Side-chain edits in a minibinder against an isochorismatase-like protein

The starting design is a helical minibinder of 72 residues that rests mainly by its third helix against the target, an isochorismatase-like domain-containing protein. All structures and outcomes here are computed rather than measured, so real binding may differ.

Target sequence: MTTLDNRPNTALLVVDVQNAVVDEGYERDAVVAKIGGLVGRARREGVPVVWVQHSDDGLVRGSEEWRIVGELNQEEAEPVVEKSYGDSFEDTDLEKVLAERGVGRLVVVGAETDACIRSTLHGAIVRGYDATLVGDAHTTVDKTEWGGIAPELVIAHTNLYWRYQAAPGRKGGTVMSEDVDFSG

Starting binder: GRKEEFLREFEEVAAKFARQLGDPRTAERSLSKFRRAYAAGASAEELEQMLRKFRRFVRSARKRSRKNFKNQ

A model of the two together, with the target as the first chain:
């Protein structure tokens, strides 16, 4: 369990599921559908849904490219944490938002697998959280032209990499969306 | 036209990438590939697709940018 005092709750953390970020992502529609299903489940089970939304010079706040994908419906009561670095905790309100809700465990979905997802998973563990990756609910784009590997291999590699991740008093883990257990 | 506009945009993105991420060689190789396709008569759709793919790559790389750290 988490090393953070008085943090018994889990949150679903939806990272950067924005029009331009997931565009051309590997199995984009299937991944977005899995995320939508998890959001619905979290709401029905009373689990906080926390949205993370990225902006920078190439993803301008307020643009169509910047908006959360139309398939997902944010509720007004669900916080939106804005960020400009890969790790969702860096220079953001995320820690405050999670602390206010008693959250010590994250279930992480979104994009990109080899950027903000990876950075946020490690950012959570080093800050005392448990962090579970949902293995069919993250994606990335093809970067092979610039020395990357095929996106389906990036996803598979990351799922294995995080499956056995652990730290003193904290745990990682990768589960598929159908096996997500928000109670722990 | 449309092709010239895409070339100008690619040049701007590449120059910004080189400055902000400190990787002028990647910028140069990417721009050279675009320029060769442009000179070879690639369609506007092909050039637009190359530009979109490059913008996605730059966006991913920028999330690891250390630009703001120099002021800390």
């Amino acid at each position: 369990m988490t090393t953070l005092d008085n943090r018994p709750n889990t949150a679903l953390l939806v990272v950067d599921v924005q029009n331009a970020v997931v565009d051309e992502g590997y199995e984009r529609d299937a991944v977005v559908a899995k995320i939508g299903g998890l959001v619905g489940r979290a709401r029905r089970e009373g689990v906080p849904v926390v949205w993370v939304q990225h902006s920078d010079d190439g993803l301008v706040r307020g643009s169509e490219e910047w908006r959360i994908v139309g398939e997902l419906n944010q509720e007004e009561a669900e916080p939106v944490v804005e960020k400009s670095y890969g790790d969702s905790f860096e220079d953001t309100d995320l820690e405050k938002v999670l602390a206010e809700r008693g959250v010590g465990r994250l279930v992480v979905v979104g994009a990109e697998t080899d950027a903000c997802i990876r950075s946020t998973l490690h950012g959570a563990i080093v800050r005392g959280y448990d962090a579970t990756l949902v293995g069919d609910a993250h994606t990335t784009v093809d970067k092979t032209e610039w020395g990357g590997i095929a996106p389906e291999l990036v996803i598979a590699h990351t799922n294995l990499y995080w499956r056995y991740q652990a730290a003193p008093g904290r745990k990682g883990g990768t589960v598929m969306s159908e096996d997500v257990d928000f109670s722990g | 036209g449309r092709k010239e506009e895409f070339l100008r945009e690619f040049e701007e993105v590449a120059a910004k990438f080189a400055r902000q991420l400190g990787d002028p060689r990647t910028a140069e190789r990417s721009l050279s590939k675009f320029r060769r396709a442009y000179a070879a008569g690639a369609s506007a759709e092909e050039l637009e697709q190359m530009l979109r793919k490059f913008r996605r790559f730059v966006r991913s790389a920028r999330k690891r940018s250390r630009k703001n750290f120099k002021n800390q």

The site consists mostly of target loops. Binder residues S30, K53, F54 and F57 gather around target W146, while K33 and K53 pair with target E145. Further along the third helix, S60 hydrogen-bonds to target E112 and K143, and K63 reaches target D16, H54 and C116. On the first helix, Q20 hydrogen-bonds to target D57. Each mutant is made from the best design so far, the baseline, and compared with it.

The first mutant, F57M, replaces a third-helix ring that lies against target W146. It scores below the baseline and is set aside. The mutant cannot be placed reliably on the target, but a flexible methionine is probably a poorer partner for tryptophan than a flat ring.

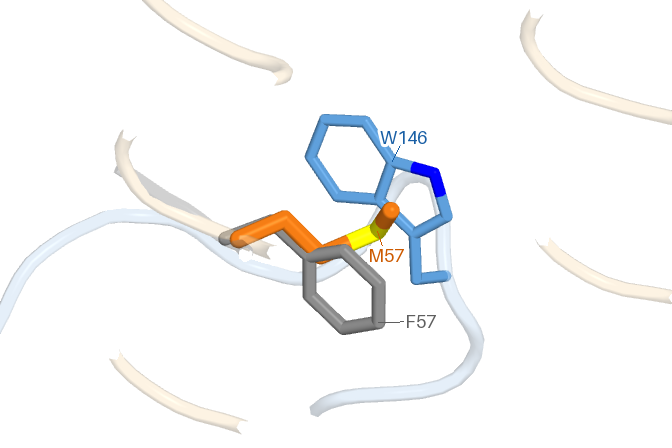
F57M laid onto the earlier design's pose, with the old side chain in gray, the new one in orange and target W146 in blue. Here and below, any dashes link polar atoms that lie close in one sampled model; the discussion ignores those that don't recur across predictions.

K33V and F54W together change a second-helix lysine paired with target E145 and another ring touching target W146. This mutant also scores below the baseline. Its placement is uncertain, and the lost charge, the added bulk or both could be responsible.

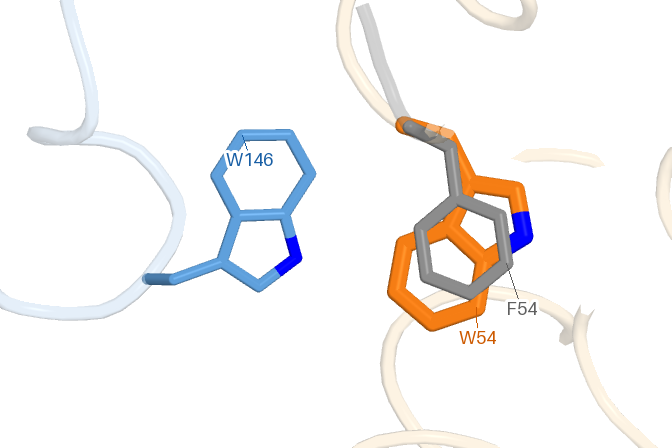
F54W beside target W146.

N68L alters the loop after the third helix, where the asparagine has no lasting contact with the target. The mutant scores about level with the baseline and is not kept. Leucine only grazes target Y85, apparently too lightly to matter.

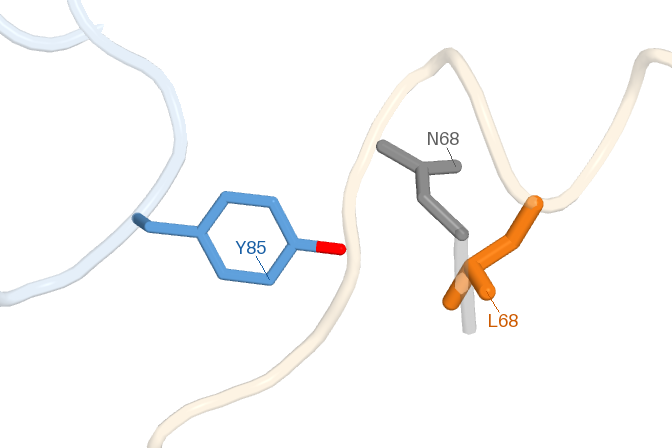
N68L beside target Y85.

The next mutant combines S60E and K63I. The serine hydrogen-bonds to target E112 and K143, while the lysine pairs with target D16, touches H54 and C116, and shares a backbone hydrogen bond with G86. The result falls below the baseline. No dependable arrangement emerges; glutamate might be repelled by target E112, or the branched isoleucine might fit poorly.

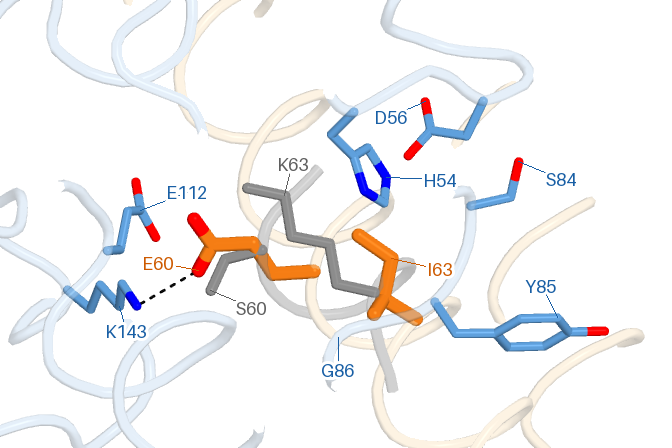
S60E and K63I among target H54, G86, E112, K143 and their neighbors.

K63F changes that lysine alone, removing its charge from beside target D16, H54 and C116. The mutant scores far above the baseline and takes its place. Phenylalanine keeps the backbone bond to target G86 and nestles among V21, H54, E112, A115 and C116, while binder K67 gains contact with target S84 and Y85. This partly nonpolar pocket seems to reward hydrophobic filling more than a salt bridge.

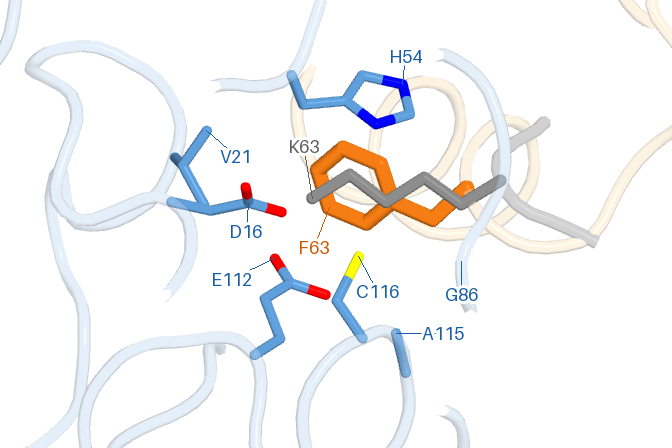
K63F among target D16, V21, H54, G86, E112, A115 and C116.

R62E reverses the charge of the adjacent residue, which lightly touches target D56 and G58. It scores far below the baseline. The glutamate sits close to target D56, making repulsion between the acids a likely cause, and binder K67 loses contact with target Y85.

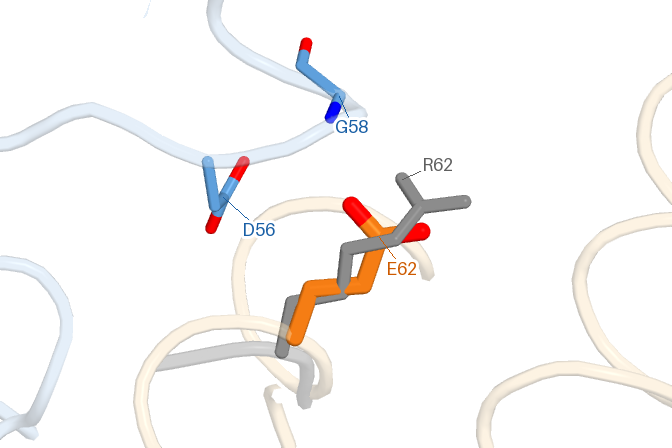
R62E beside target D56 and G58.

R56A shortens a third-helix arginine that forms a salt bridge with target D23 and leans on E24 and V141. Scoring above the baseline, this mutant is carried forward. Alanine still touches E24 and V141. Binder R52 now pairs with target E24 and binder R59 meets target V21, although binder K67 leaves target Y85. The small side chain may give the neighboring arginines room to settle.

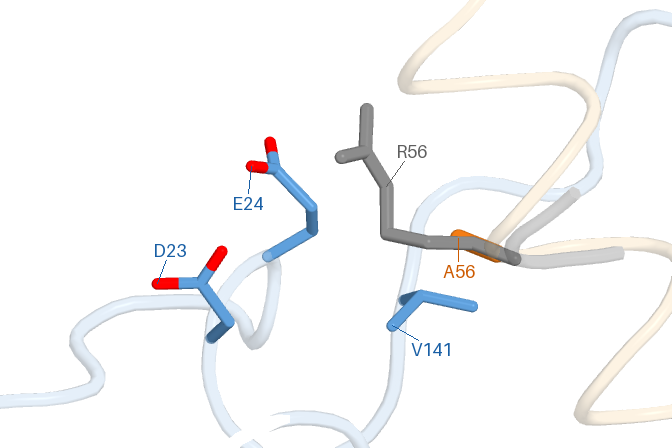
R56A with target D23, E24 and V141.

F57I puts a branched aliphatic side chain in place of the ring resting on target K143 and W146. The mutant lands far below the baseline. Isoleucine touches both residues, and binder F17, T26 and V58 gain contact with W146, while binder S60 no longer presses against K143. These contacts do not readily explain so large a drop, but together with F57M it suggests that this position needs an aromatic ring.

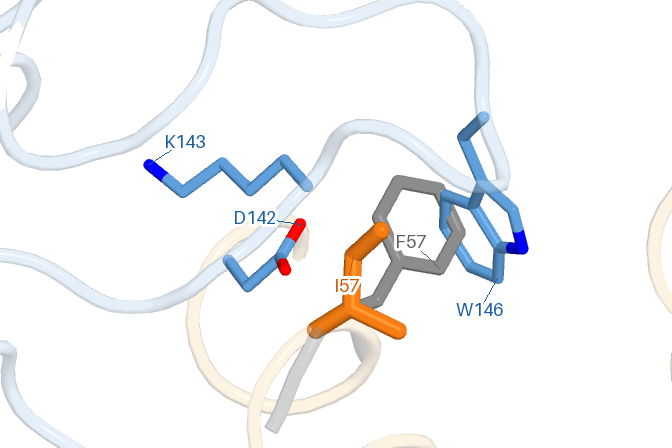
F57I with target D142, K143 and W146.

K70R changes a lysine near the binder's end that has no consistent target partner. It scores about the same as the baseline, so lysine stays. Arginine keeps the charge and finds no partner either, which probably explains the tie.

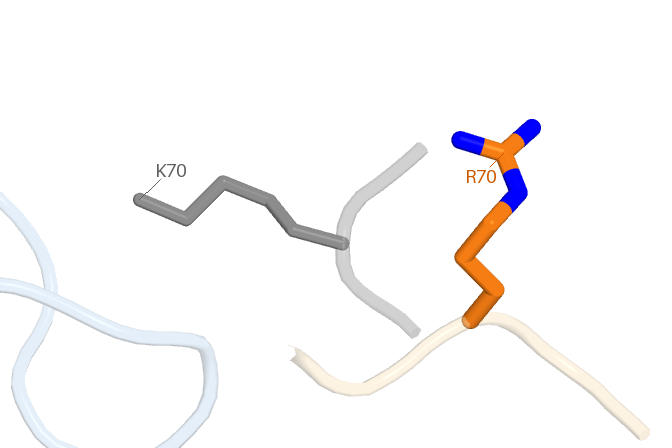
K70R with the old binder laid onto the new pose and no target residue near enough to draw.

F63K returns lysine to the pocket where phenylalanine contacts target V21, H54, E112, A115 and C116. This mutant scores below the baseline. Lysine touches only H54 and C116 and lacks the backbone bond to target G86, supporting the idea that the pocket prefers a hydrophobic occupant.

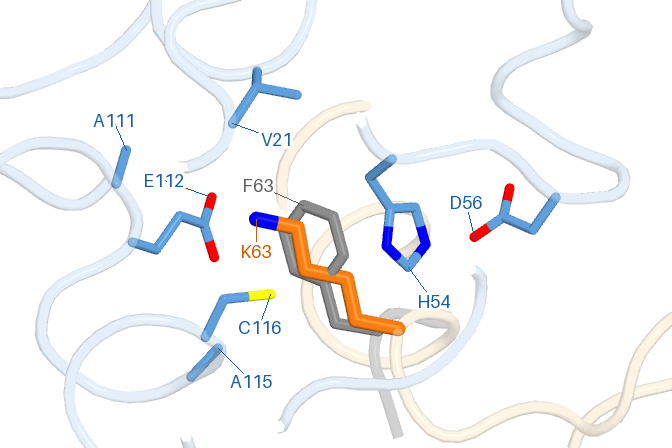
F63K among target V21, H54, E112, A115, C116 and their neighbors.

R64M and R66G replace two arginines, the first on the third helix near target R118 and the second in the following loop against target Y85. The pair scores above the baseline, and both edits are kept. Methionine lies against target A115 and K143, and glycine just brushes Y85. Binder N68 now meets Y85, and binder K16 and R62 gain salt bridges to target D57, though R62 loses some packing against target D56. Trading repulsion from R118 for nonpolar contact is a plausible reason, but neither edit is tested alone.

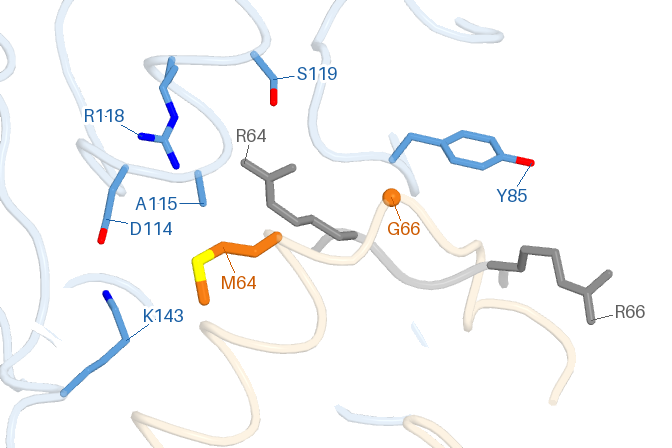
R64M and R66G with target Y85, A115, R118, K143 and their neighbors.

F63L places a smaller hydrophobic residue where the ring touches target V21, H54, E112 and C116. The mutant scores on a par with the baseline, which retains phenylalanine. Leucine keeps all these contacts except V21, so nonpolar bulk appears to matter more here than aromaticity.

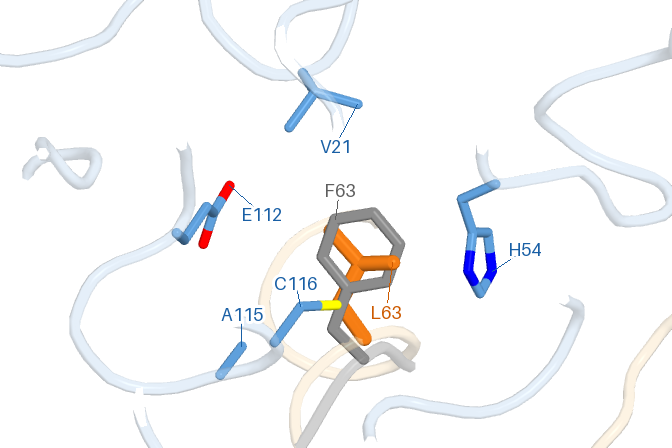
F63L among target V21, H54, E112, A115 and C116.

A56W and R59Q come together on the third helix. The alanine touches target E24 and V141, while the arginine lies along target A20 and V21 and hydrogen-bonds to the backbone of G58. The combination scores far below the baseline. Tryptophan retains only E24, and glutamine bonds to target D56. Binder R62 loses a salt bridge to D56, and target K143 loses its hydrogen bond with binder S60 and its contact with binder M64. The large ring may displace the helix, the arginine's contacts may be missed, or both.

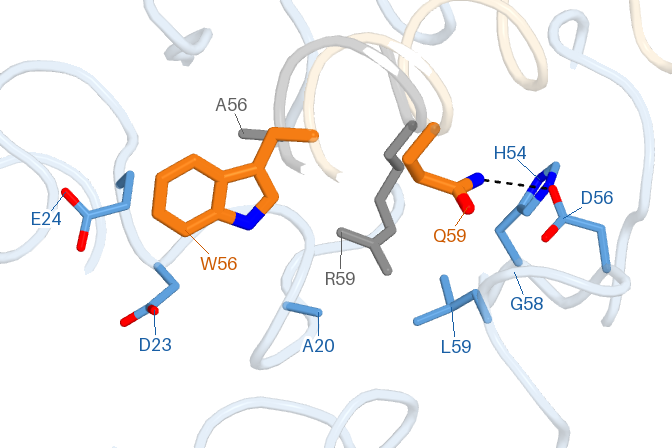
A56W and R59Q with target A20, E24, D56, G58 and their neighbors.

K33H replaces the second-helix lysine that pairs with target E145. It scores roughly even with the baseline and is not adopted. Histidine makes only glancing contact with E145, suggesting that this salt bridge contributes little.

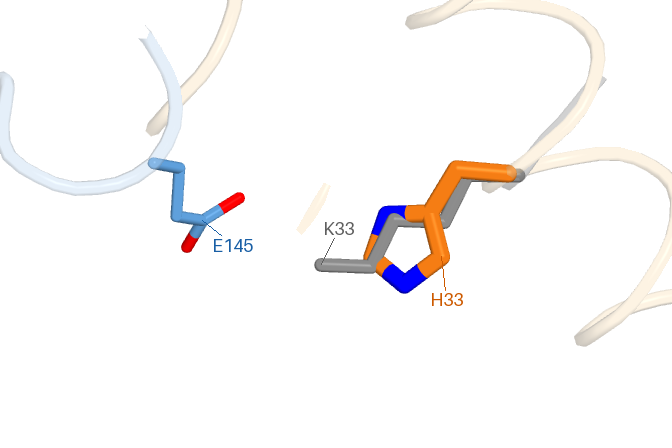
K33H beside target E145.

N68D adds a negative charge to the loop residue now resting on target Y85. Again the mutant scores level with the baseline, and asparagine stays. Aspartate keeps the contact, presumably because it has nearly the same shape.

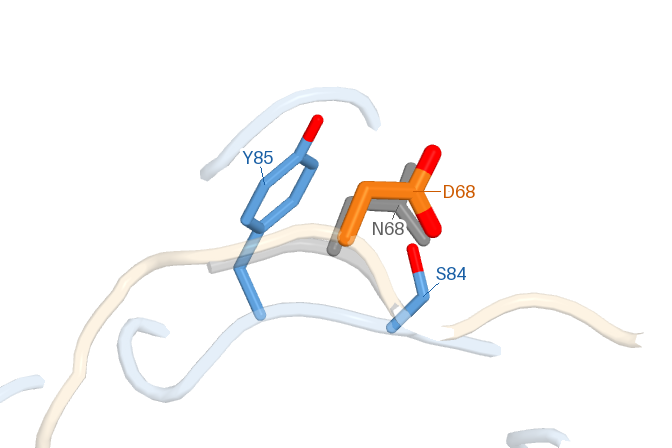
N68D beside target S84 and Y85.

F54N exchanges a ring against target W146 for a small polar amide. The mutant comes in below the baseline. Asparagine still touches W146 but probably covers it less well. Elsewhere, binder K53 pairs with target D142 and binder R62 settles against target D56 and G58, while the salt bridges from binder K16 to target D57 and from R62 to D56 and D57 disappear.

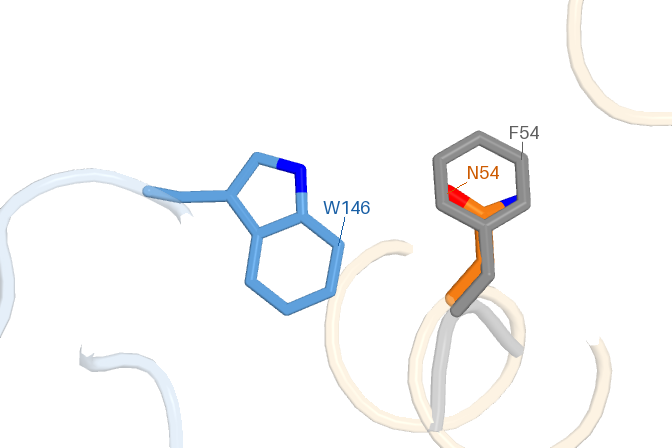
F54N beside target W146.

K16W and R62E alter a first-helix lysine paired with target D57 and the arginine paired with target D56 and D57. Together they score below the baseline. Tryptophan merely skims target D57 and G58, and glutamate again lies near D56. Binder Q20 loses its hydrogen bond to D57, and binder K70 its contact with target S84. Repulsion would agree with the result for R62E alone, though the share due to K16W is unknown.

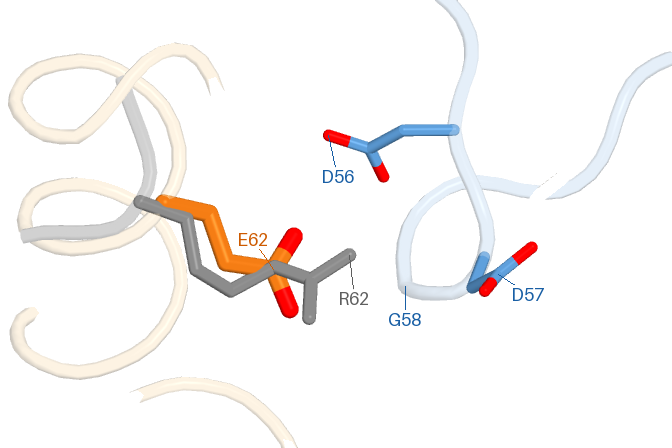
R62E beside target D56, D57 and G58.

The best design overall carries R56A, K63F, R64M and R66G. It scores far above the starting design, and its interface is predicted with confidence.

Final binder: GRKEEFLREFEEVAAKFARQLGDPRTAERSLSKFRRAYAAGASAEELEQMLRKFRAFVRSARFMSGKNFKNQ

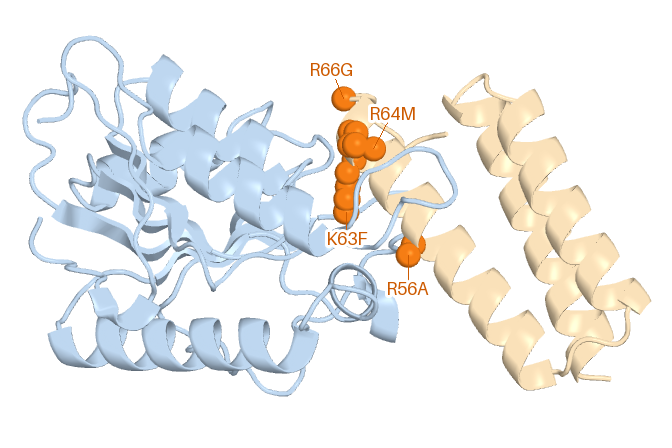
The final complex, with the target in pale blue, the binder in pale orange and side chains that differ from the start as orange spheres.

Against this target, the predictions favor a helix with two hydrophobic anchors. One is binder position 63, where phenylalanine or leucine occupies the pocket at target H54, E112 and C116. The other is binder F54 and F57 against target W146. Around them, the favored binder has a small residue at 56, and arginine at 62 facing the acidic target D56 and D57. On the weaker evidence of paired edits, it also keeps K16, R59 and S60 and takes methionine at 64 with glycine at 66. Binder positions 33, 68 and 70 tolerate the single edits tried. The predictions argue against lysine at 63, glutamate at 62 and giving up either ring at 54 or 57, and, less certainly, against a bulky ring at 56.